# Design review: a minibinder against a Mycobacteriales endoribonuclease

Target, a Mycobacteriales endoribonuclease or possibly one domain of it: MSKNWEEEYGYSNAVRSGDLLFCSGQVGLEADGSAPTDPTRQYDLAFETIGKLLAEHGAAPADLVELISFHVDFPQHMTEFMAAKARFQNGARPAWTAVGVAALGMPGVLVEVKATARIGGA

Starting binder, 67 residues: SEEERVLAEARAKAEENARQLEAILRAEAANGEDQSLTARFLVNVPLDDGSEVEVPVTKHIRVEAPQ

Co-folded model of the target and the binder:
């Protein structure tokens, strides 16, 4: 299912270059494609999506080297975002840039998170 | 000038946002790990004609864990 999107729109969810895995930005959506109004739920979903993408490529949150997060209404809800990030990172300390933006590409989306990980033995 | 006032106001608003964010980072750093990020705030500043402009302001924030 997700591979058809990549082919149709000409992008990859993740690209490996040497020992680095570059992931496209991920957002937190329910199964029906809607963004939860609860920020904590939305942030956890965004990180869950990143976790699945990392796992597909043999990586885990501990392998993160960089995160860039794009936030609507920045810095509102950063307490909730930091909590979700801490739950996801499980001790990893990626270089983190947080960017305030006027909007993201879907109604109700509060955050988009772009991850880069180092993968072993490549 | 209006440009100078706008930039000064944007920096002041970003500094307040940065202090709020630093407090959140400091609470997390109390768990024993340094916290840092590059934050790019997008702040709204009113112009003389009543419209607003969005001004990006970058802050580098680092909080060390307690010793």
């Amino acid at each position: 299912m997700s591979k058809n999107w990549e082919e149709e729109y000409g992008y990859s969810n993740a690209v490996r270059s040497g020992d680095l895995l570059f992931c496209s930005g991920q957002v937190g959506l329910e199964a029906d494609g809607s963004a939860p109004t609860d920020p904590t739920r939305q942030y956890d979903l965004a990180f869950e999506t990143i976790g699945k993408l990392l796992a597909e490529h043999g990586a885990a949150p501990a392998d993160l080297v960089e995160l860039i997060s794009f936030h609507v209404d920045f810095p509102q809800h950063m307490t909730e975002f930091m909590a979700a990030k801490a739950r996801f990172q499980n001790g990893a300390r990626p270089a983190w840039t947080a960017v305030g933006v006027a909007a993201l590409g879907m109604p109700g989306v509060l955050v988009e998170v772009k991850a880069t990980a180092r993968i072993g033995g490549a | 000038s209006e440009e100078e006032r706008v930039l000064a106001e944007a920096r002041a608003k970003a500094e307040e946002n940065a202090r709020q964010l630093e407090a959140i980072l400091r609470a997390e750093a109390a768990n024993g790990e340094d916290q840092s990020l590059t934050a790019r705030f997008l702040v709204n500043v009113p112009l003389d004609d009543g419209s607003e402009v969005e001004v990006p302001v970058t802050k580098h924030i680092r909080v060390e864990a307690p010793q």

The target site comprises a helical face (M78, T79, M82, A83, A86), a strand (W96 to G100) and loop residues F74, P75, R93, V101 and A102. The binder's first helix lies against P75, F74 and the helical face, while its first strand pairs with the target's through backbone hydrogen bonds from T38 and R40.

All structures and changes in binding here are predictions, not measurements. Every swap is in the binder, and each candidate is built from and compared with the current lead.

## E28Y and L37M

Together, E28Y and L37M are predicted to be beneficial, and the candidate becomes the current lead. In the helix, E28 touched only target M82, whereas tyrosine also reaches A86 and hydrogen-bonds to the A83 backbone. On the strand, M37 keeps leucine's contact with target W96. The ring plausibly suits this nonpolar patch better than a carboxylate, though either swap could contribute.

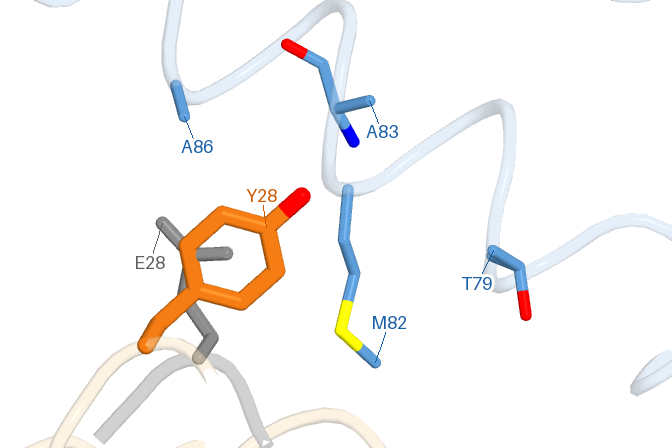
E28Y beside target T79, M82, A83 and A86, with the old side chain gray, the new one orange and target residues blue. Only one of the repeated predictions is pictured each time, with dashes for its possible hydrogen bonds; only those that persist from model to model count as bonds in the text.

## L21I, I24V and F41M

Computed binding drops sharply with L21I, I24V and F41M, and no reliable complex emerges. Helix residues L21 and I24 covered the target from F74 to M82, and strand residue F41 rested on F74 and P75. Reshaping all three may undo their shared hydrophobic fit.

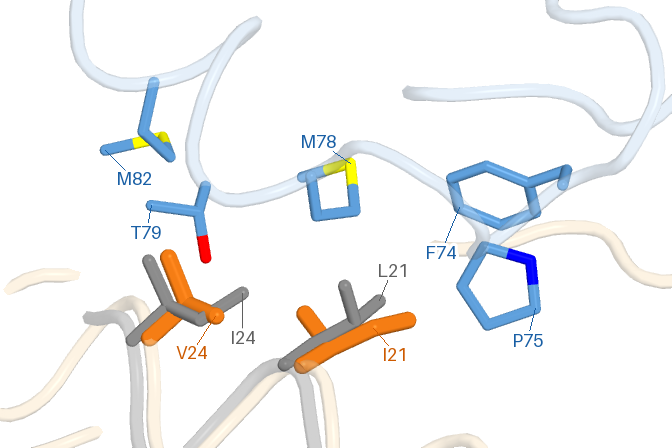
L21I and I24V with target F74, P75, M78, T79 and M82.

## Y28K and F41A

Y28K with F41A scores far below the current lead, and its placement is uncertain. Two rings disappear, one from target M82 and A86, the other from F74 and P75. Neither charged lysine nor tiny alanine is likely to replace that surface.

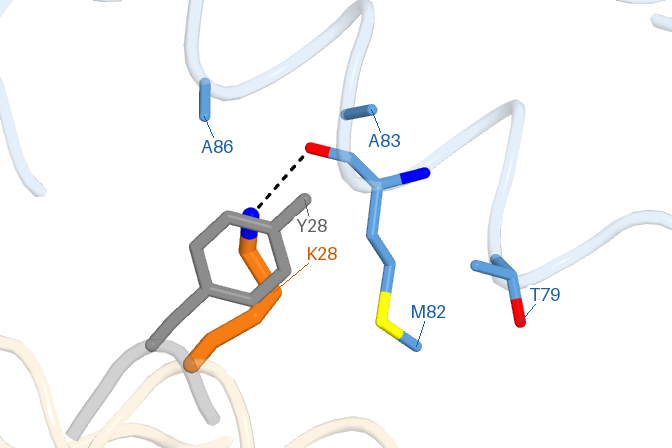
Y28K near target T79, M82, A83 and A86.

## I24V, E54Q and E64P

The predicted effect of I24V, E54Q and E64P is negative. One carbon shorter, V24 keeps target M82 but loses M78 and T79, a likely cost. Second-strand position 54 still only grazes target A102, and loop position 64 has no lasting contact.

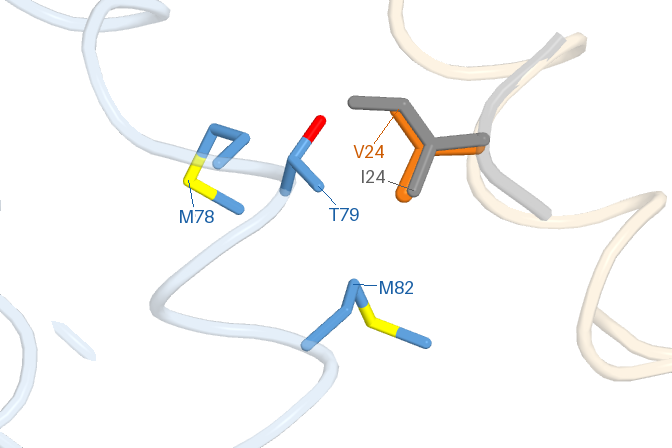
I24V against target M78, T79 and M82.

## S36T and F41R

S36T plus F41R is predicted to be strongly deleterious, leaving no dependable binding mode. Strand residue S36 only brushed target W96, so the likelier cause is arginine's charge where phenylalanine met nonpolar F74 and P75.

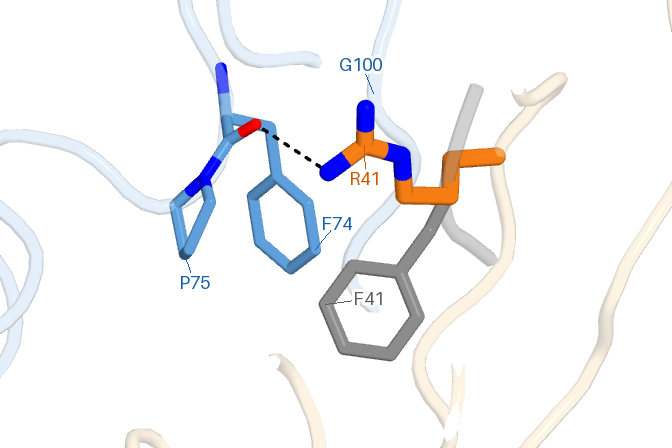
F41R near target F74, P75 and G100.

## N17T, M37S and A39T

With N17T, M37S and A39T, computed binding falls steeply and the binder cannot be placed with confidence. The original residues touched target P75, W96 and F74, respectively. On the strand, serine may be too short to cover W96, and threonine may crowd F74.

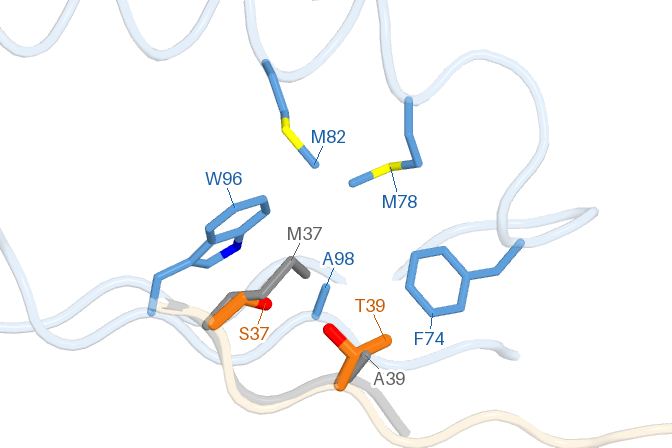
A39T and M37S, laid onto the earlier design's pose, with target F74, M78, M82, W96 and A98.

## Q20F and Y28I

Q20F and Y28I are predicted to be neutral together, so the current lead stays. In the helix, F20 settles on target P75, which glutamine hardly reached. I28 keeps M82 but gives up A86 and the hydrogen bond to A83. Gain and loss may cancel.

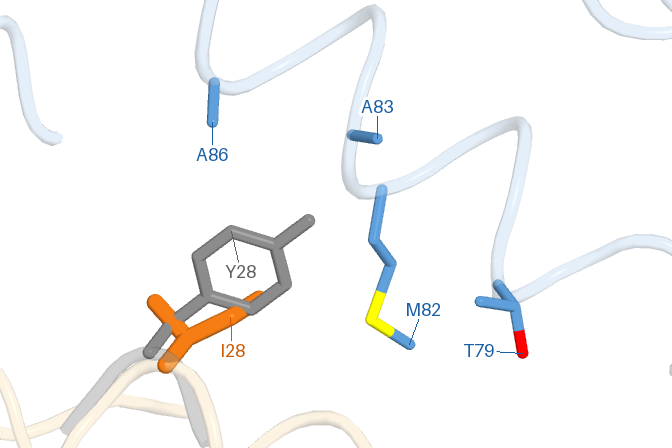
Y28I beside target T79, M82, A83 and A86.

## L21F, L25Y and F41L

The combination of L21F, L25Y and F41L scores far lower and yields no trustworthy complex. Rings replacing the helix leucines may overfill the space by target M78 and M82, while leucine at 41 offers F74 and P75 no aromatic face.

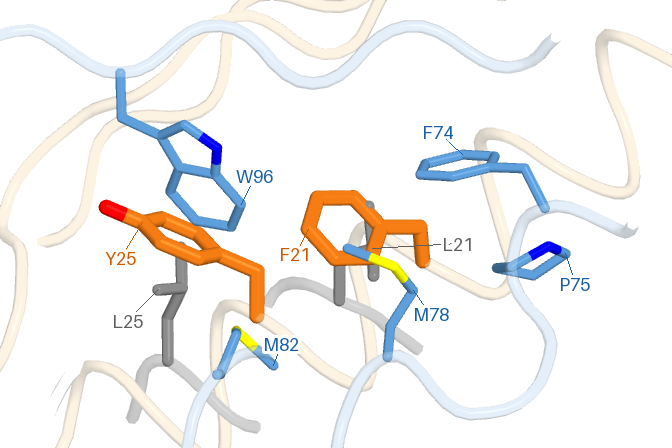
L21F and L25Y with target F74, P75, M78, M82 and W96.

## L21V, D34E and E54A

L21V, D34E and E54A leave computed binding about level and are not kept. V21 merely skims target F74 and P75, and A54 loses touch with A102. Meanwhile, loop residue E34 makes a backbone hydrogen bond with target R93, and M37 reaches A98. These gains may offset the thinner packing.

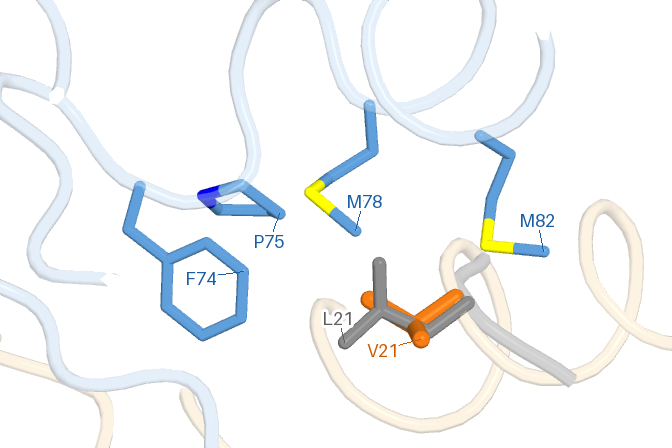
L21V near target F74, P75, M78 and M82.

## I24R and F41I

The predicted effect of I24R with F41I is strongly negative, with no well-defined complex. Arginine brings charge to the position between target M78 and M82, and isoleucine removes the ring beside F74. Either could be responsible.

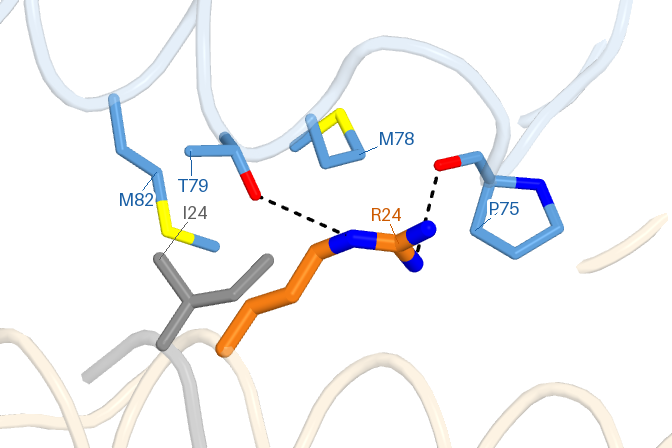
I24R with target P75, M78, T79 and M82.

## I24Q, T38E and R40Q

Computed binding goes down with I24Q, T38E and R40Q. Both strand swaps preserve the backbone pairing. Q24 hydrogen-bonds to the backbone of target P75, M78 and T79 but leaves M82, while L21 loses F74 and Y28 loses its bond to A83. The new polar contacts apparently fail to compensate.

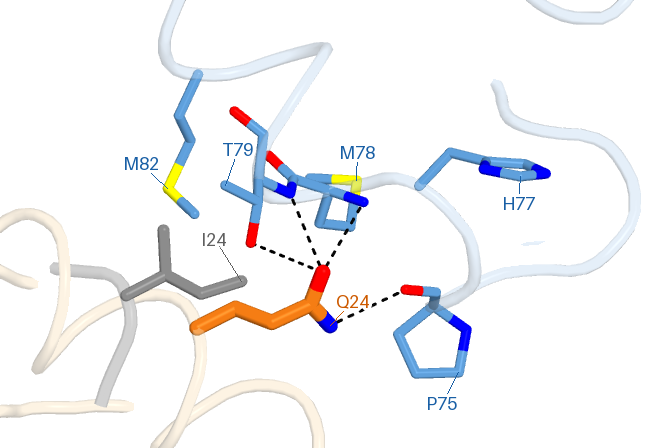
I24Q among target P75, H77, M78, T79 and M82.

## L21Y, M37E and E54M

L21Y, M37E and E54M are predicted to be highly deleterious, and the binder's position becomes unclear. Tyrosine may be too bulky beside target F74 and M78, and glutamate puts charge where methionine covered W96. Position 54 had little contact to lose.

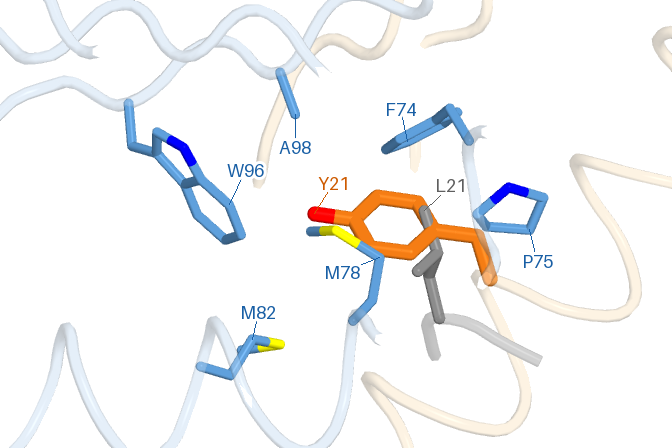
L21Y with target F74, P75, M78, M82, W96 and A98.

## R40Q, N44T and D48K

The candidate carrying R40Q, N44T and D48K scores above the current lead and replaces it. Like arginine, Q40 bonds through its backbone to target A98 and G100 and lies against V99. Positions 44 (strand) and 48 (loop) have no lasting target contact, so the contacts do not explain the gain.

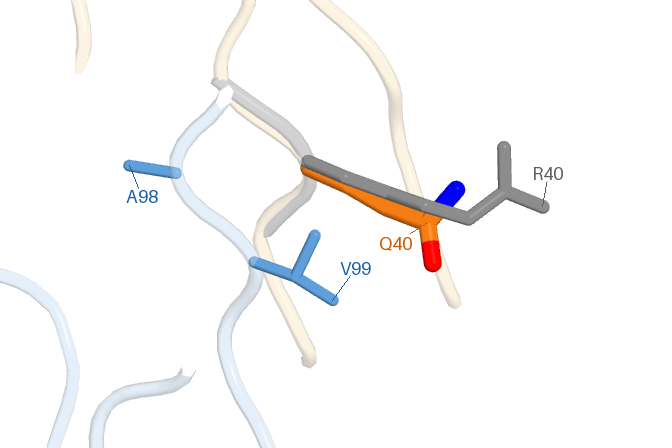
R40Q beside target A98 and V99.

## L25F and E54Q

Computed binding goes down a long way with L25F and E54Q. In the helix, F25 keeps target M82 and adds W96, while Q54 still only brushes A102. The added contact does not account for the drop, though the larger ring may strain the fit.

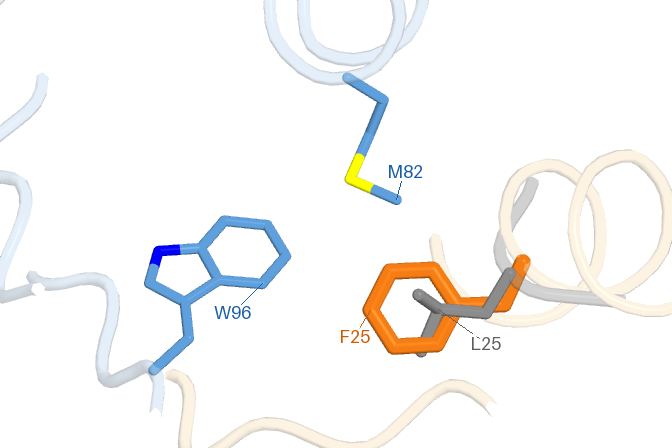
L25F with target M82 and W96.

## D34E, F41I and L42Y

D34E, F41I and L42Y have a large negative predicted effect, with no credible complex. D34E appeared earlier in a neutral candidate, so suspicion falls on the strand: the ring on target F74 and P75 is gone, and tyrosine may crowd V101 and A102.

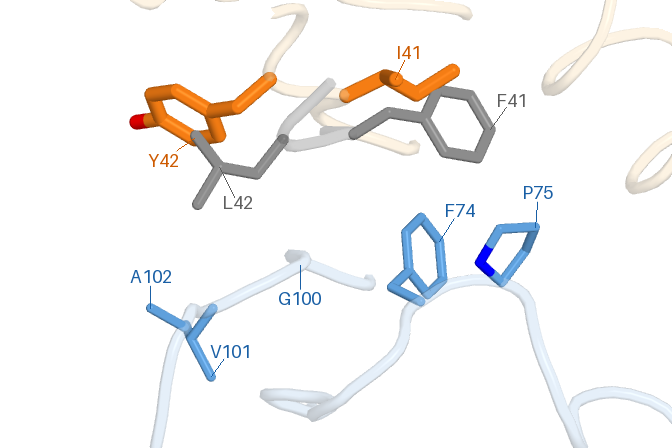
L42Y and F41I near target F74, P75, G100, V101 and A102.

## I24A and L25M

I24A with L25M scores far below the current lead. M25 retains target M82, but A24 reaches only M78, and neighboring L21 slips off F74 and P75. Despite new contacts elsewhere, alanine probably leaves the helix interface underfilled.

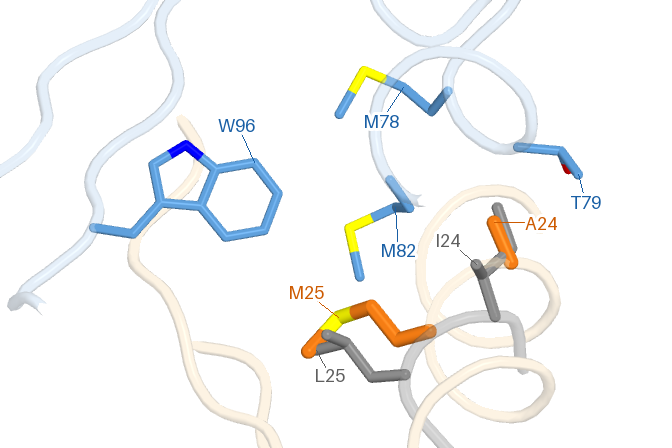
I24A and L25M against target M78, T79, M82 and W96.

## A39K and L42F

A39K and L42F are predicted to be severely deleterious, and no convincing arrangement is found. On the strand, long, charged lysine may not fit where alanine met target F74, and phenylalanine may be too large beside V101 and A102.

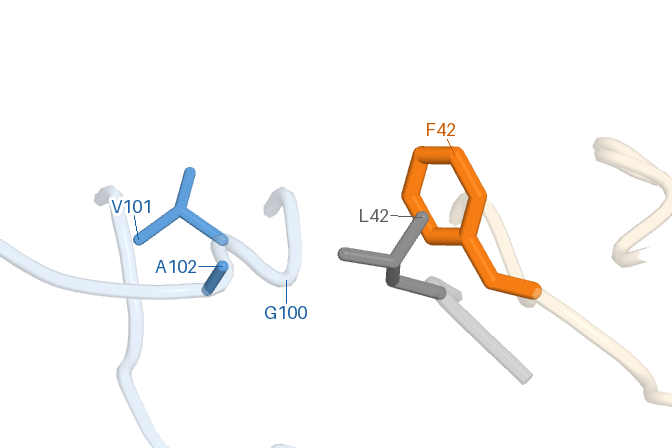
L42F near target G100, V101 and A102.

## A27P, Q35V and E54Q

Computed binding goes up with A27P, Q35V and E54Q, and this candidate becomes the lead. Neither P27 (helix) nor V35 (strand) steadily touches the target, and Q54 only grazes A102. Elsewhere, L25 gains target W96 and M37 gains A98, while L21 loses F74 and P75, and I24 loses T79. Proline may reshape the helix, but the cause of the gain is unresolved.

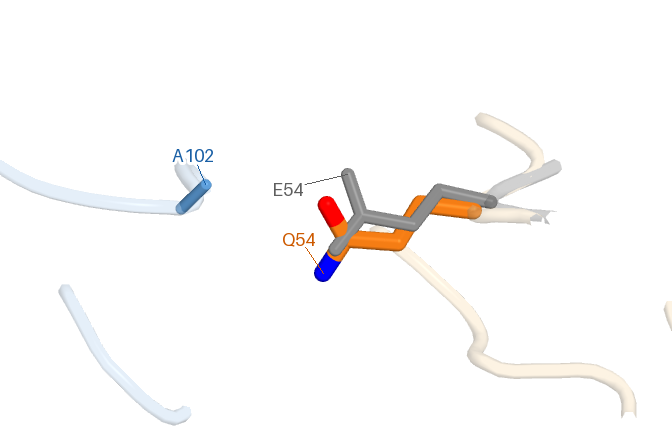
E54Q beside target A102.

## The resulting design

The best design carries E28Y, L37M, R40Q, N44T, D48K, A27P, Q35V and E54Q. It scores far above the start, with a confidently predicted interface that includes a salt bridge from binder E33 to target R93.

Final sequence: SEEERVLAEARAKAEENARQLEAILRPYAANGEDVSMTAQFLVTVPLKDGSEVQVPVTKHIRVEAPQ

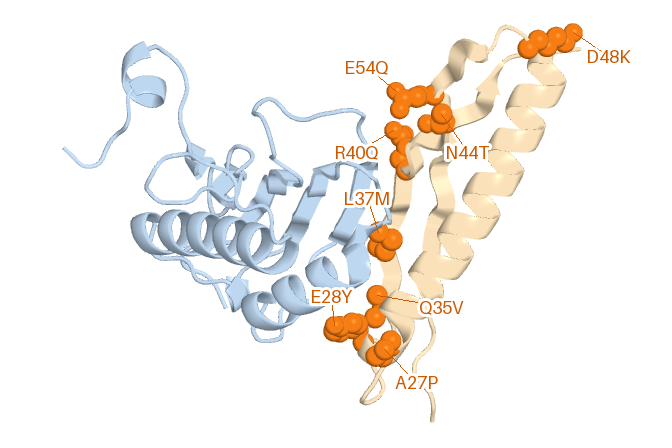
The final complex, with the target pale blue, the binder pale orange and side chains that differ from the start as orange spheres.

## What the target wants

The predictions favor a binder strand paired with target W96, A98 and G100, alongside a helix presenting nonpolar side chains to M78 and M82. Binder positions 38 and 40 pair through the backbone, which survives the side-chain changes at each in the modelled complexes.

On the strand, the favored residues are methionine at 37 against target W96, alanine at 39 against F74, phenylalanine at 41 against F74 and P75, and leucine at 42 against V101 and A102. Every candidate replacing F41 loses a reliable complex, although each also carries other swaps.

On the helix, the predictions favor leucine at 21 and 25, isoleucine at 24, and tyrosine at 28 to reach target A86. They argue against rings at 21, 25 and 42, smaller or polar residues at 24, and charge at 37, 39 or 41. Because swaps come in groups, these preferences are inferences, and extra contacts alone do not guarantee better predicted binding.